Student: The target is acyl carrier protein from Bacillales: MITRIKEKYLQLFQISIPVEELDNDADLFGPESPFGLDSMDVLMFINELKEEFGLEYNQINTDAFKTINNIVEFIESQKGIESKNSIK

The starting design is a 77-residue minibinder: SAAAAAEGWSLGEFLLRVRLSFDLFREIKAYRRRGNRRRVRKHSRRFRAQEELHRAYLEQHPEARAEFERLIREILQ

Where do they meet?

Tutor: Binder helices 2 and 3 cover a hydrophobic target patch of M40, V42, L43, I46 and Y57. Beside it lie target P31, S39 and the acidic E32, D38 and D41. All structures and binding effects here come from computation, not measurement.

Student: Binder Q50 rests against target M40. Would Q50T bind better or worse than the starting design?

Tutor: Neither; it is predicted to bind about the same. T50 only grazes M40, suggesting that this contact is dispensable. The parent, our best design so far, stays unchanged.

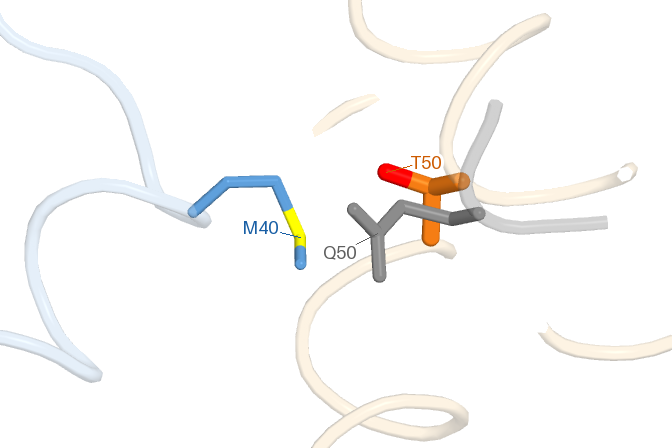
Q50T beside target M40, with the old side chain gray, the new one orange and target residues blue. The close-ups each come from a single predicted structure, whose polar contacts are dashed; the text follows the consensus of the predictions, so the two can differ.

Student: Binder L16 touches target I46 and Y57, while E27 touches target G30, P31 and D38 and hydrogen-bonds to S39. Is L16V/E27D better, worse or the same?

Tutor: Better, by prediction, and it becomes the parent. V16 keeps Y57, and D27 keeps P31 and the bonds to S39's side chain and backbone. Shorter residues may fit more comfortably, but neither substitution can be credited alone.

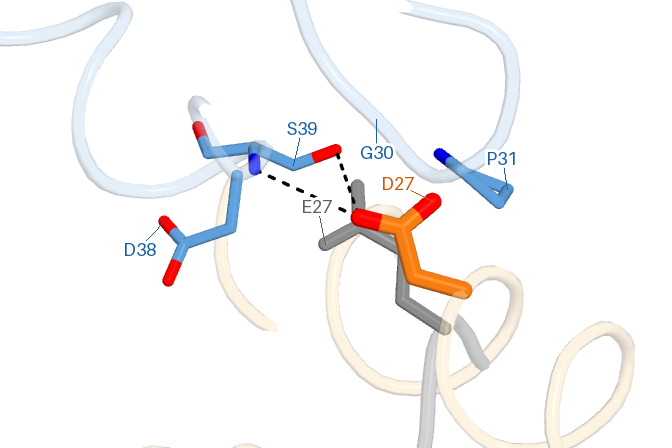
E27D with target G30, P31, D38 and S39.

Student: Binder R17 lies against target L43. Would binding suffer with R17D?

Tutor: Yes, predicted binding suffers. D17 only brushes target M40 and L43, and contacts gained elsewhere don't compensate. Aspartate probably lacks the reach to cover this hydrophobic surface.

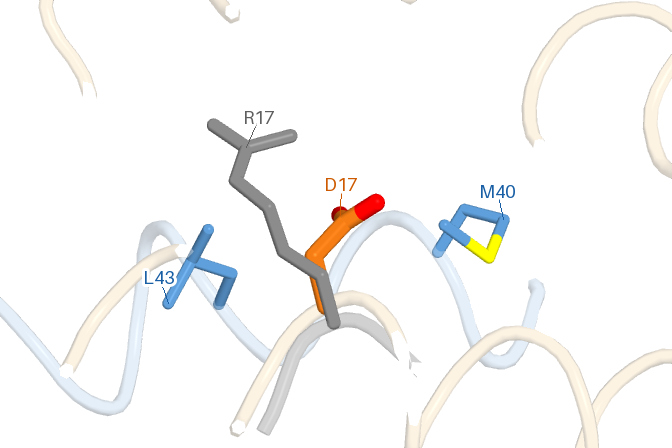
R17D near target M40 and L43.

Student: Binder E13 touches target Y57, L20 nestles among target M40, V42, L43 and T62, D23 sits near target D63, and Y31 meets target P31. Does E13D/L20A/D23W/Y31F make a stronger partner?

Tutor: No, a far weaker one is predicted, with no reliable bound arrangement. Losing the central leucine is a plausible cause, though the other substitutions may contribute.

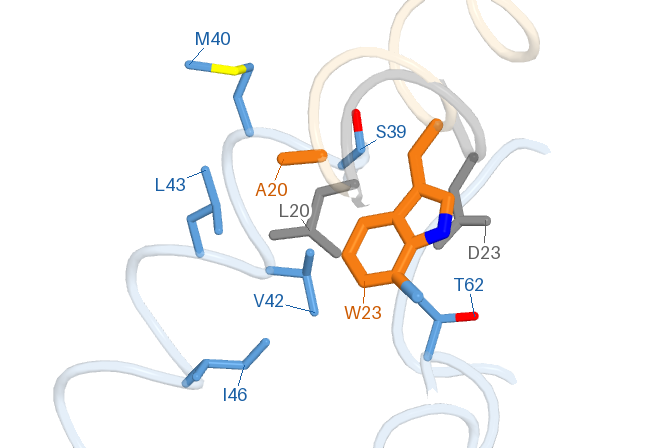
L20A/D23W with target S39, M40, V42, L43, I46 and T62.

Student: Binder H43 touches target D38, while E52 and I72 make no lasting contact. Does H43L/E52A/I72V raise, lower or preserve binding?

Tutor: It raises predicted binding, and all three carry forward. Binder L43 still touches D38 and the others remain out of contact, so the contacts don't explain the gain.

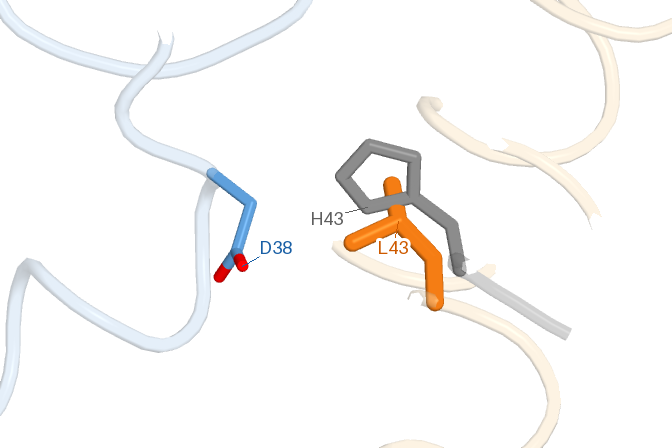
H43L beside target D38.

Student: Binder D23 grazes target S39 and T62, D27 bonds to target S39, and R39 to the backbone of target G36. Assume D23Y/D27A/R39N. Is binding predicted to drop?

Tutor: Yes, steeply, and the binder's placement becomes uncertain. Alanine cannot make D27's hydrogen bonds, which may be part of the reason.

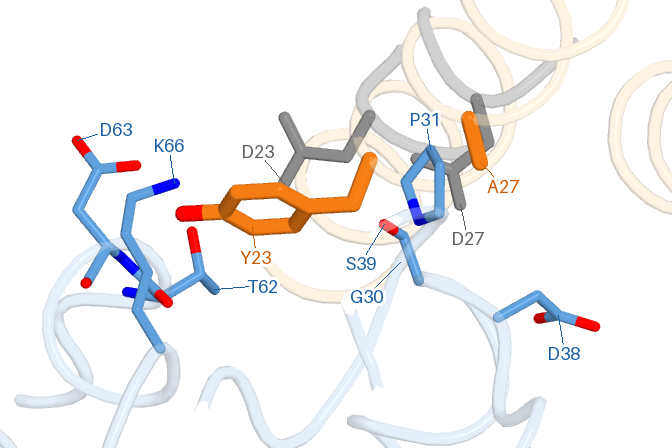
D27A/D23Y laid onto the parent's pose, with target G30, P31, D38, S39, T62, D63 and K66.

Student: Binder E13 touches target Y57, L24 meets target D38 and M40, A30 meets target P31, and R34 bonds to P31's backbone and pairs with target E32. Would E13L/L24F/A30M/R34E bind better or worse?

Tutor: Far worse, the prediction says. E34 loses contact and the binder shifts, costing L20 its M40 contact and D27 its bond to the backbone of target S39. Reversing a charge beside E32 plausibly contributes.

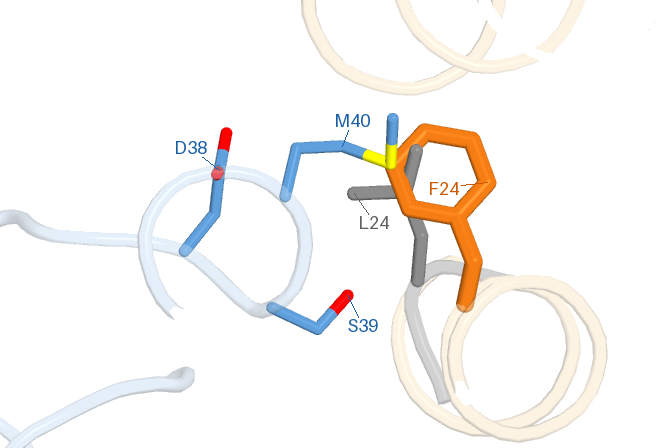
L24F with target D38, S39 and M40.

Student: Binder E13, R17 and D27 engage target Y57, L43 and S39, respectively. How does E13N/R17Y/D27I compare with the parent?

Tutor: It is predicted to be far worse, without a dependable pose. Isoleucine cannot replace the side-chain bonds to S39, although that loss again comes with other changes.

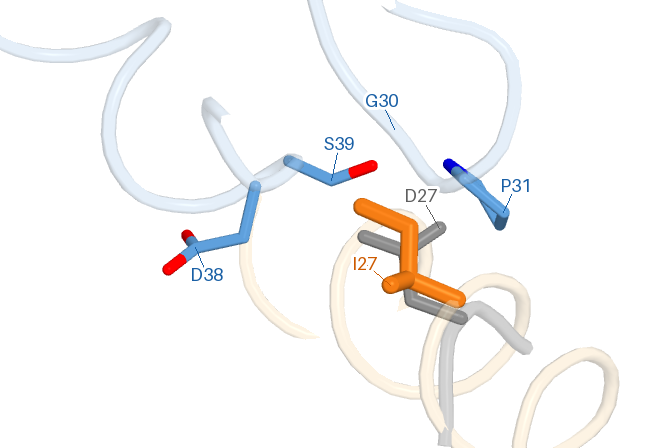
D27I laid onto the parent's pose, with target G30, P31, D38 and S39.

Student: Would binding suffer with E13S alone, at the binder's contact with target Y57?

Tutor: Yes, modelled binding suffers. S13 still touches Y57, and binder R19 gains target T62, so the contacts offer no clear explanation. Perhaps the longer glutamate covers the ring better.

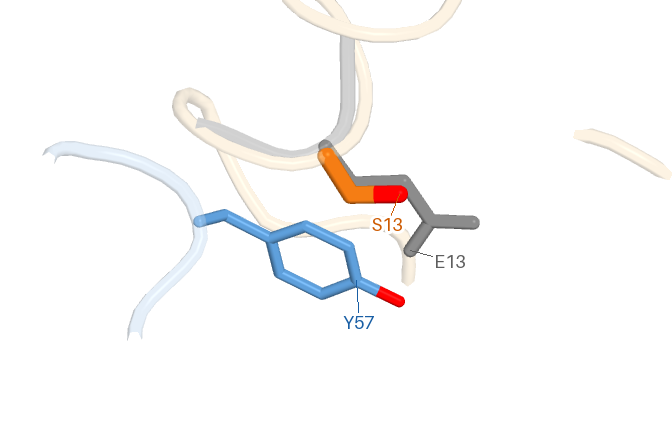
E13S beside target Y57.

Student: Binder G12 grazes target Y57, R17 touches target L43, and R39 bonds to target G36. Binder R46 touches target M40 and forms salt bridges with D38 and D41. Does G12E/R17K/R39G/R46K give a stronger partner?

Tutor: No, a much weaker one is expected, and no convincing pose emerges. Lysine keeps the charge but may not span two acids as arginine's broad tip can. Its own effect isn't isolated.

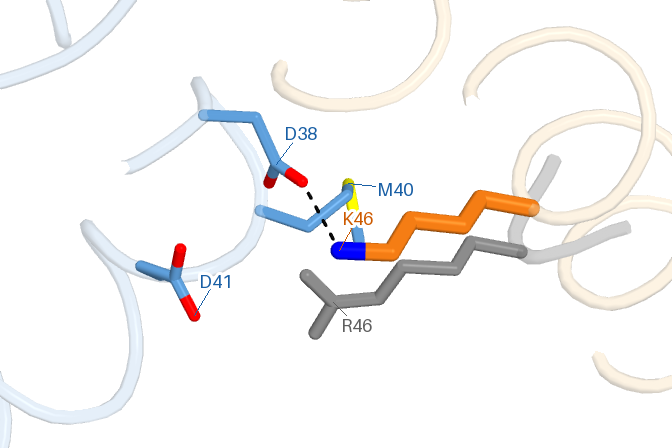
R46K with target D38, M40 and D41.

Student: Binder L20 sits in the hydrophobic patch, D23 skims target S39 and T62, and Q50 meets target M40. Does L20M/D23N/Q50R raise, lower or preserve binding?

Tutor: It lowers predicted binding greatly, leaving the pose unresolved. The patch may prefer leucine's branched shape, but either other substitution could be responsible.

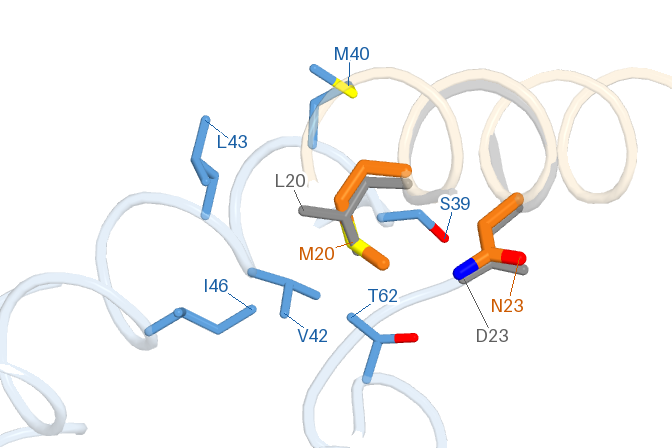
L20M/D23N with target S39, M40, V42, L43, I46 and T62.

Student: Binder E13 contacts target Y57 and Q50 contacts target M40, with S10 and S21 grazing those two, respectively. With S10V/E13M/S21Y/Q50I, is binding predicted to drop?

Tutor: Yes, sharply, with no trustworthy pose to interpret. Losing E13 may matter, as E13S suggests, and a bulky tyrosine might crowd M40.

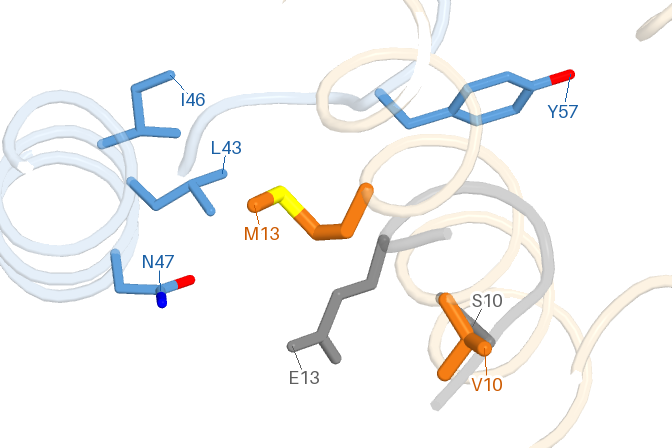
E13M/S10V with target L43, I46, N47 and Y57.

Student: Binder S10 grazes target Y57, A30 touches target P31, R39 bonds to target G36, and R46 bridges target D38 and D41. Would S10F/A30V/R39N/R46H bind better or worse?

Tutor: Far worse, as computed. H46 hydrogen-bonds to D38 but makes neither salt bridge, and N39 loses G36. Binder L20 also loses target M40, and D27 its bond to target S39's backbone. Weaker charge pairing probably contributes.

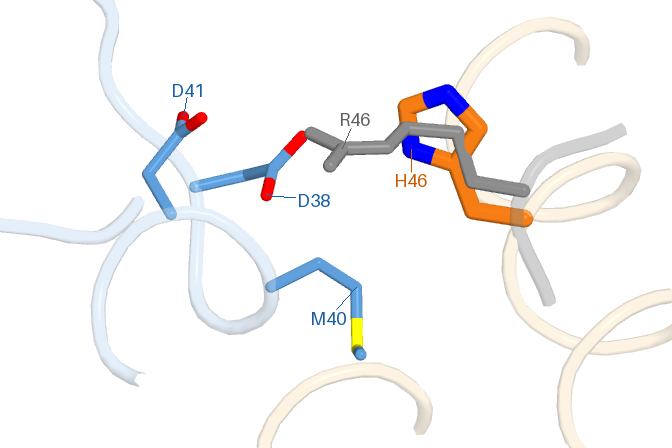
R46H with target D38, M40 and D41.

Student: Binder G12 skims target Y57, D23 skims target S39 and T62, and Q50 touches target M40. Is G12R/D23G/Q50W better, worse or the same?

Tutor: Far worse in the prediction, although R12 lies against target Y57 and N58, and W50 keeps M40. The contacts don't account for it; glycine might destabilize helix 2.

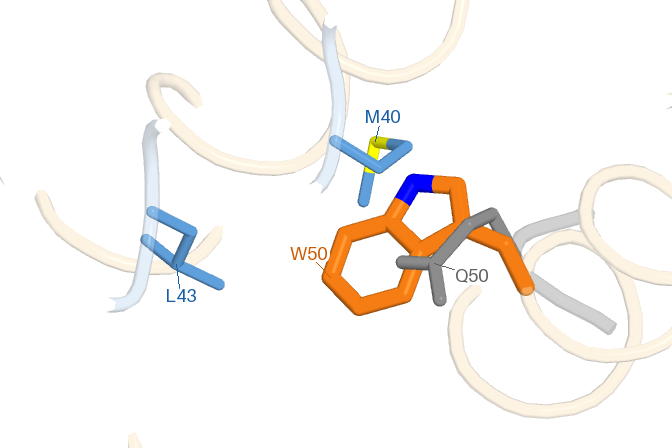
Q50W near target M40 and L43.

Student: Binder A49, on helix 3, has no persistent target contact. Would binding suffer with A49V?

Tutor: No, predicted binding improves, making this the parent. V49 has no persistent contact either, so the gain belongs to this substitution but its cause is unclear.

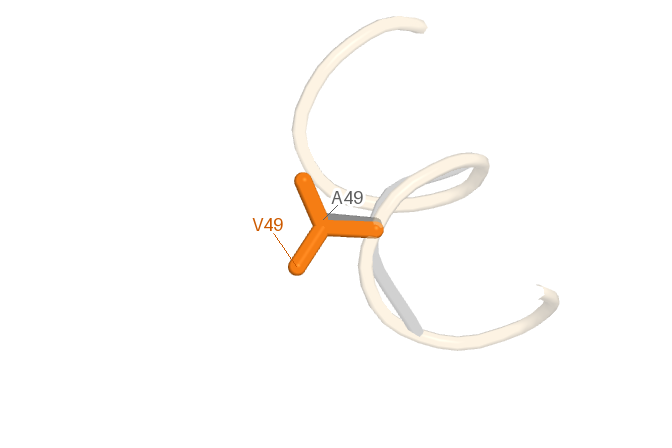
A49V, with no target residue close enough to draw.

Student: Binder D23 brushes target S39 and A30 touches target P31, while A6 and N36 lack stable contacts. Does A6V/D23A/A30T/N36D give a stronger partner?

Tutor: Yes, a stronger one is predicted, and it becomes the parent. These positions keep the same contacts. Alanine may stabilize helix 2 or ease repulsion from the acidic target, but the effects can't be separated.

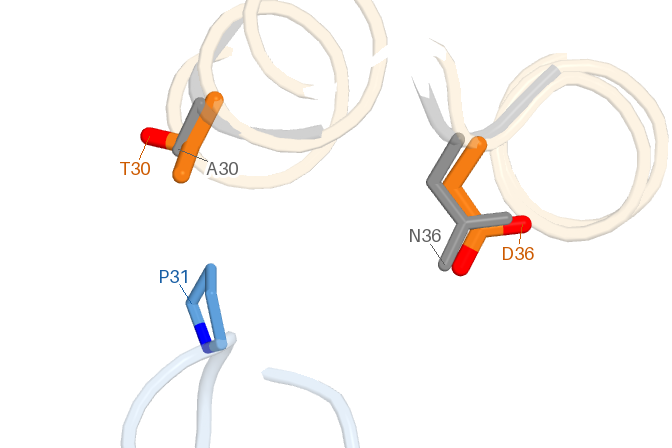
A30T/N36D with target P31.

Student: Binder G12 grazes target Y57, E13 rests on it, V16 touches target Y57 and I60, and R39 now just brushes target G36. Does G12Y/E13F/V16Y/R39H raise, lower or preserve binding?

Tutor: It lowers computed binding greatly. Y16 reaches target L43, I46, I60 and T62, F13 keeps Y57, Y12 meets target N58, and H39 loses contact. Wider contact needn't mean better fit, and the aromatic rings may crowd one another.

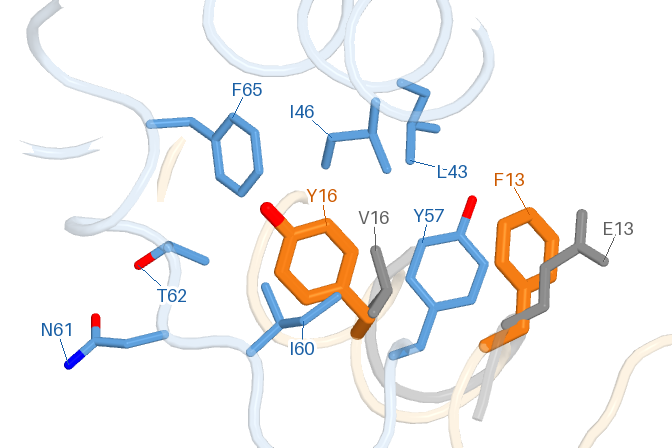
V16Y/E13F with target L43, I46, Y57, I60, N61, T62 and F65.

Student: Which design is best overall?

Tutor: The one carrying A6V/L16V/D23A/E27D/A30T/N36D/H43L/A49V/E52A/I72V, predicted to bind far better than the start: SAAAAVEGWSLGEFLVRVRLSFALFRDIKTYRRRGDRRRVRKLSRRFRVQEALHRAYLEQHPEARAEFERLVREILQ

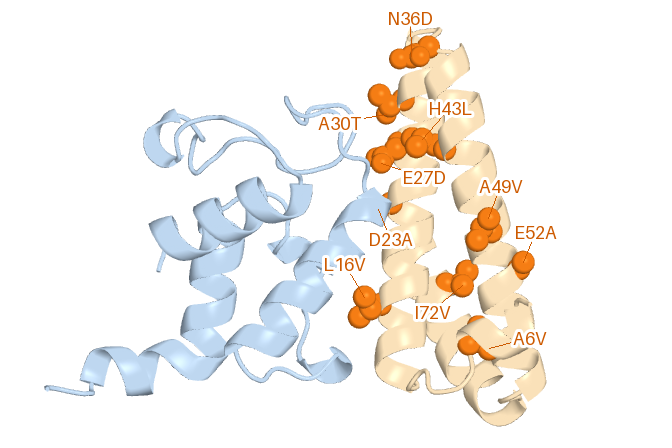
The final complex, with the target pale blue, the binder pale orange and substituted side chains as orange spheres.

Student: What does this target want from a binder?

Tutor: The predictions favor moderately sized hydrophobic residues along helix 2: L20 among target M40, V42, L43 and T62, L24 against target D38 and M40, and V16 against target Y57 and I60. Beside these, they prefer the longer E13 to serine at target Y57, and R17 to aspartate at target L43.

At the polar edge, they favor binder D27 bonding to target S39, T30 and Y31 around target P31, R34 pairing with target E32, and R46 with target D38 and D41. Binder Q50 tolerates threonine, and V49 helps without steady contact.

They disfavor replacing L20, making position 27 nonpolar, giving up the salt-bridging arginines, or loading positions 12, 13 and 16 with aromatics. Those warnings come from combined substitutions, so each is an inference.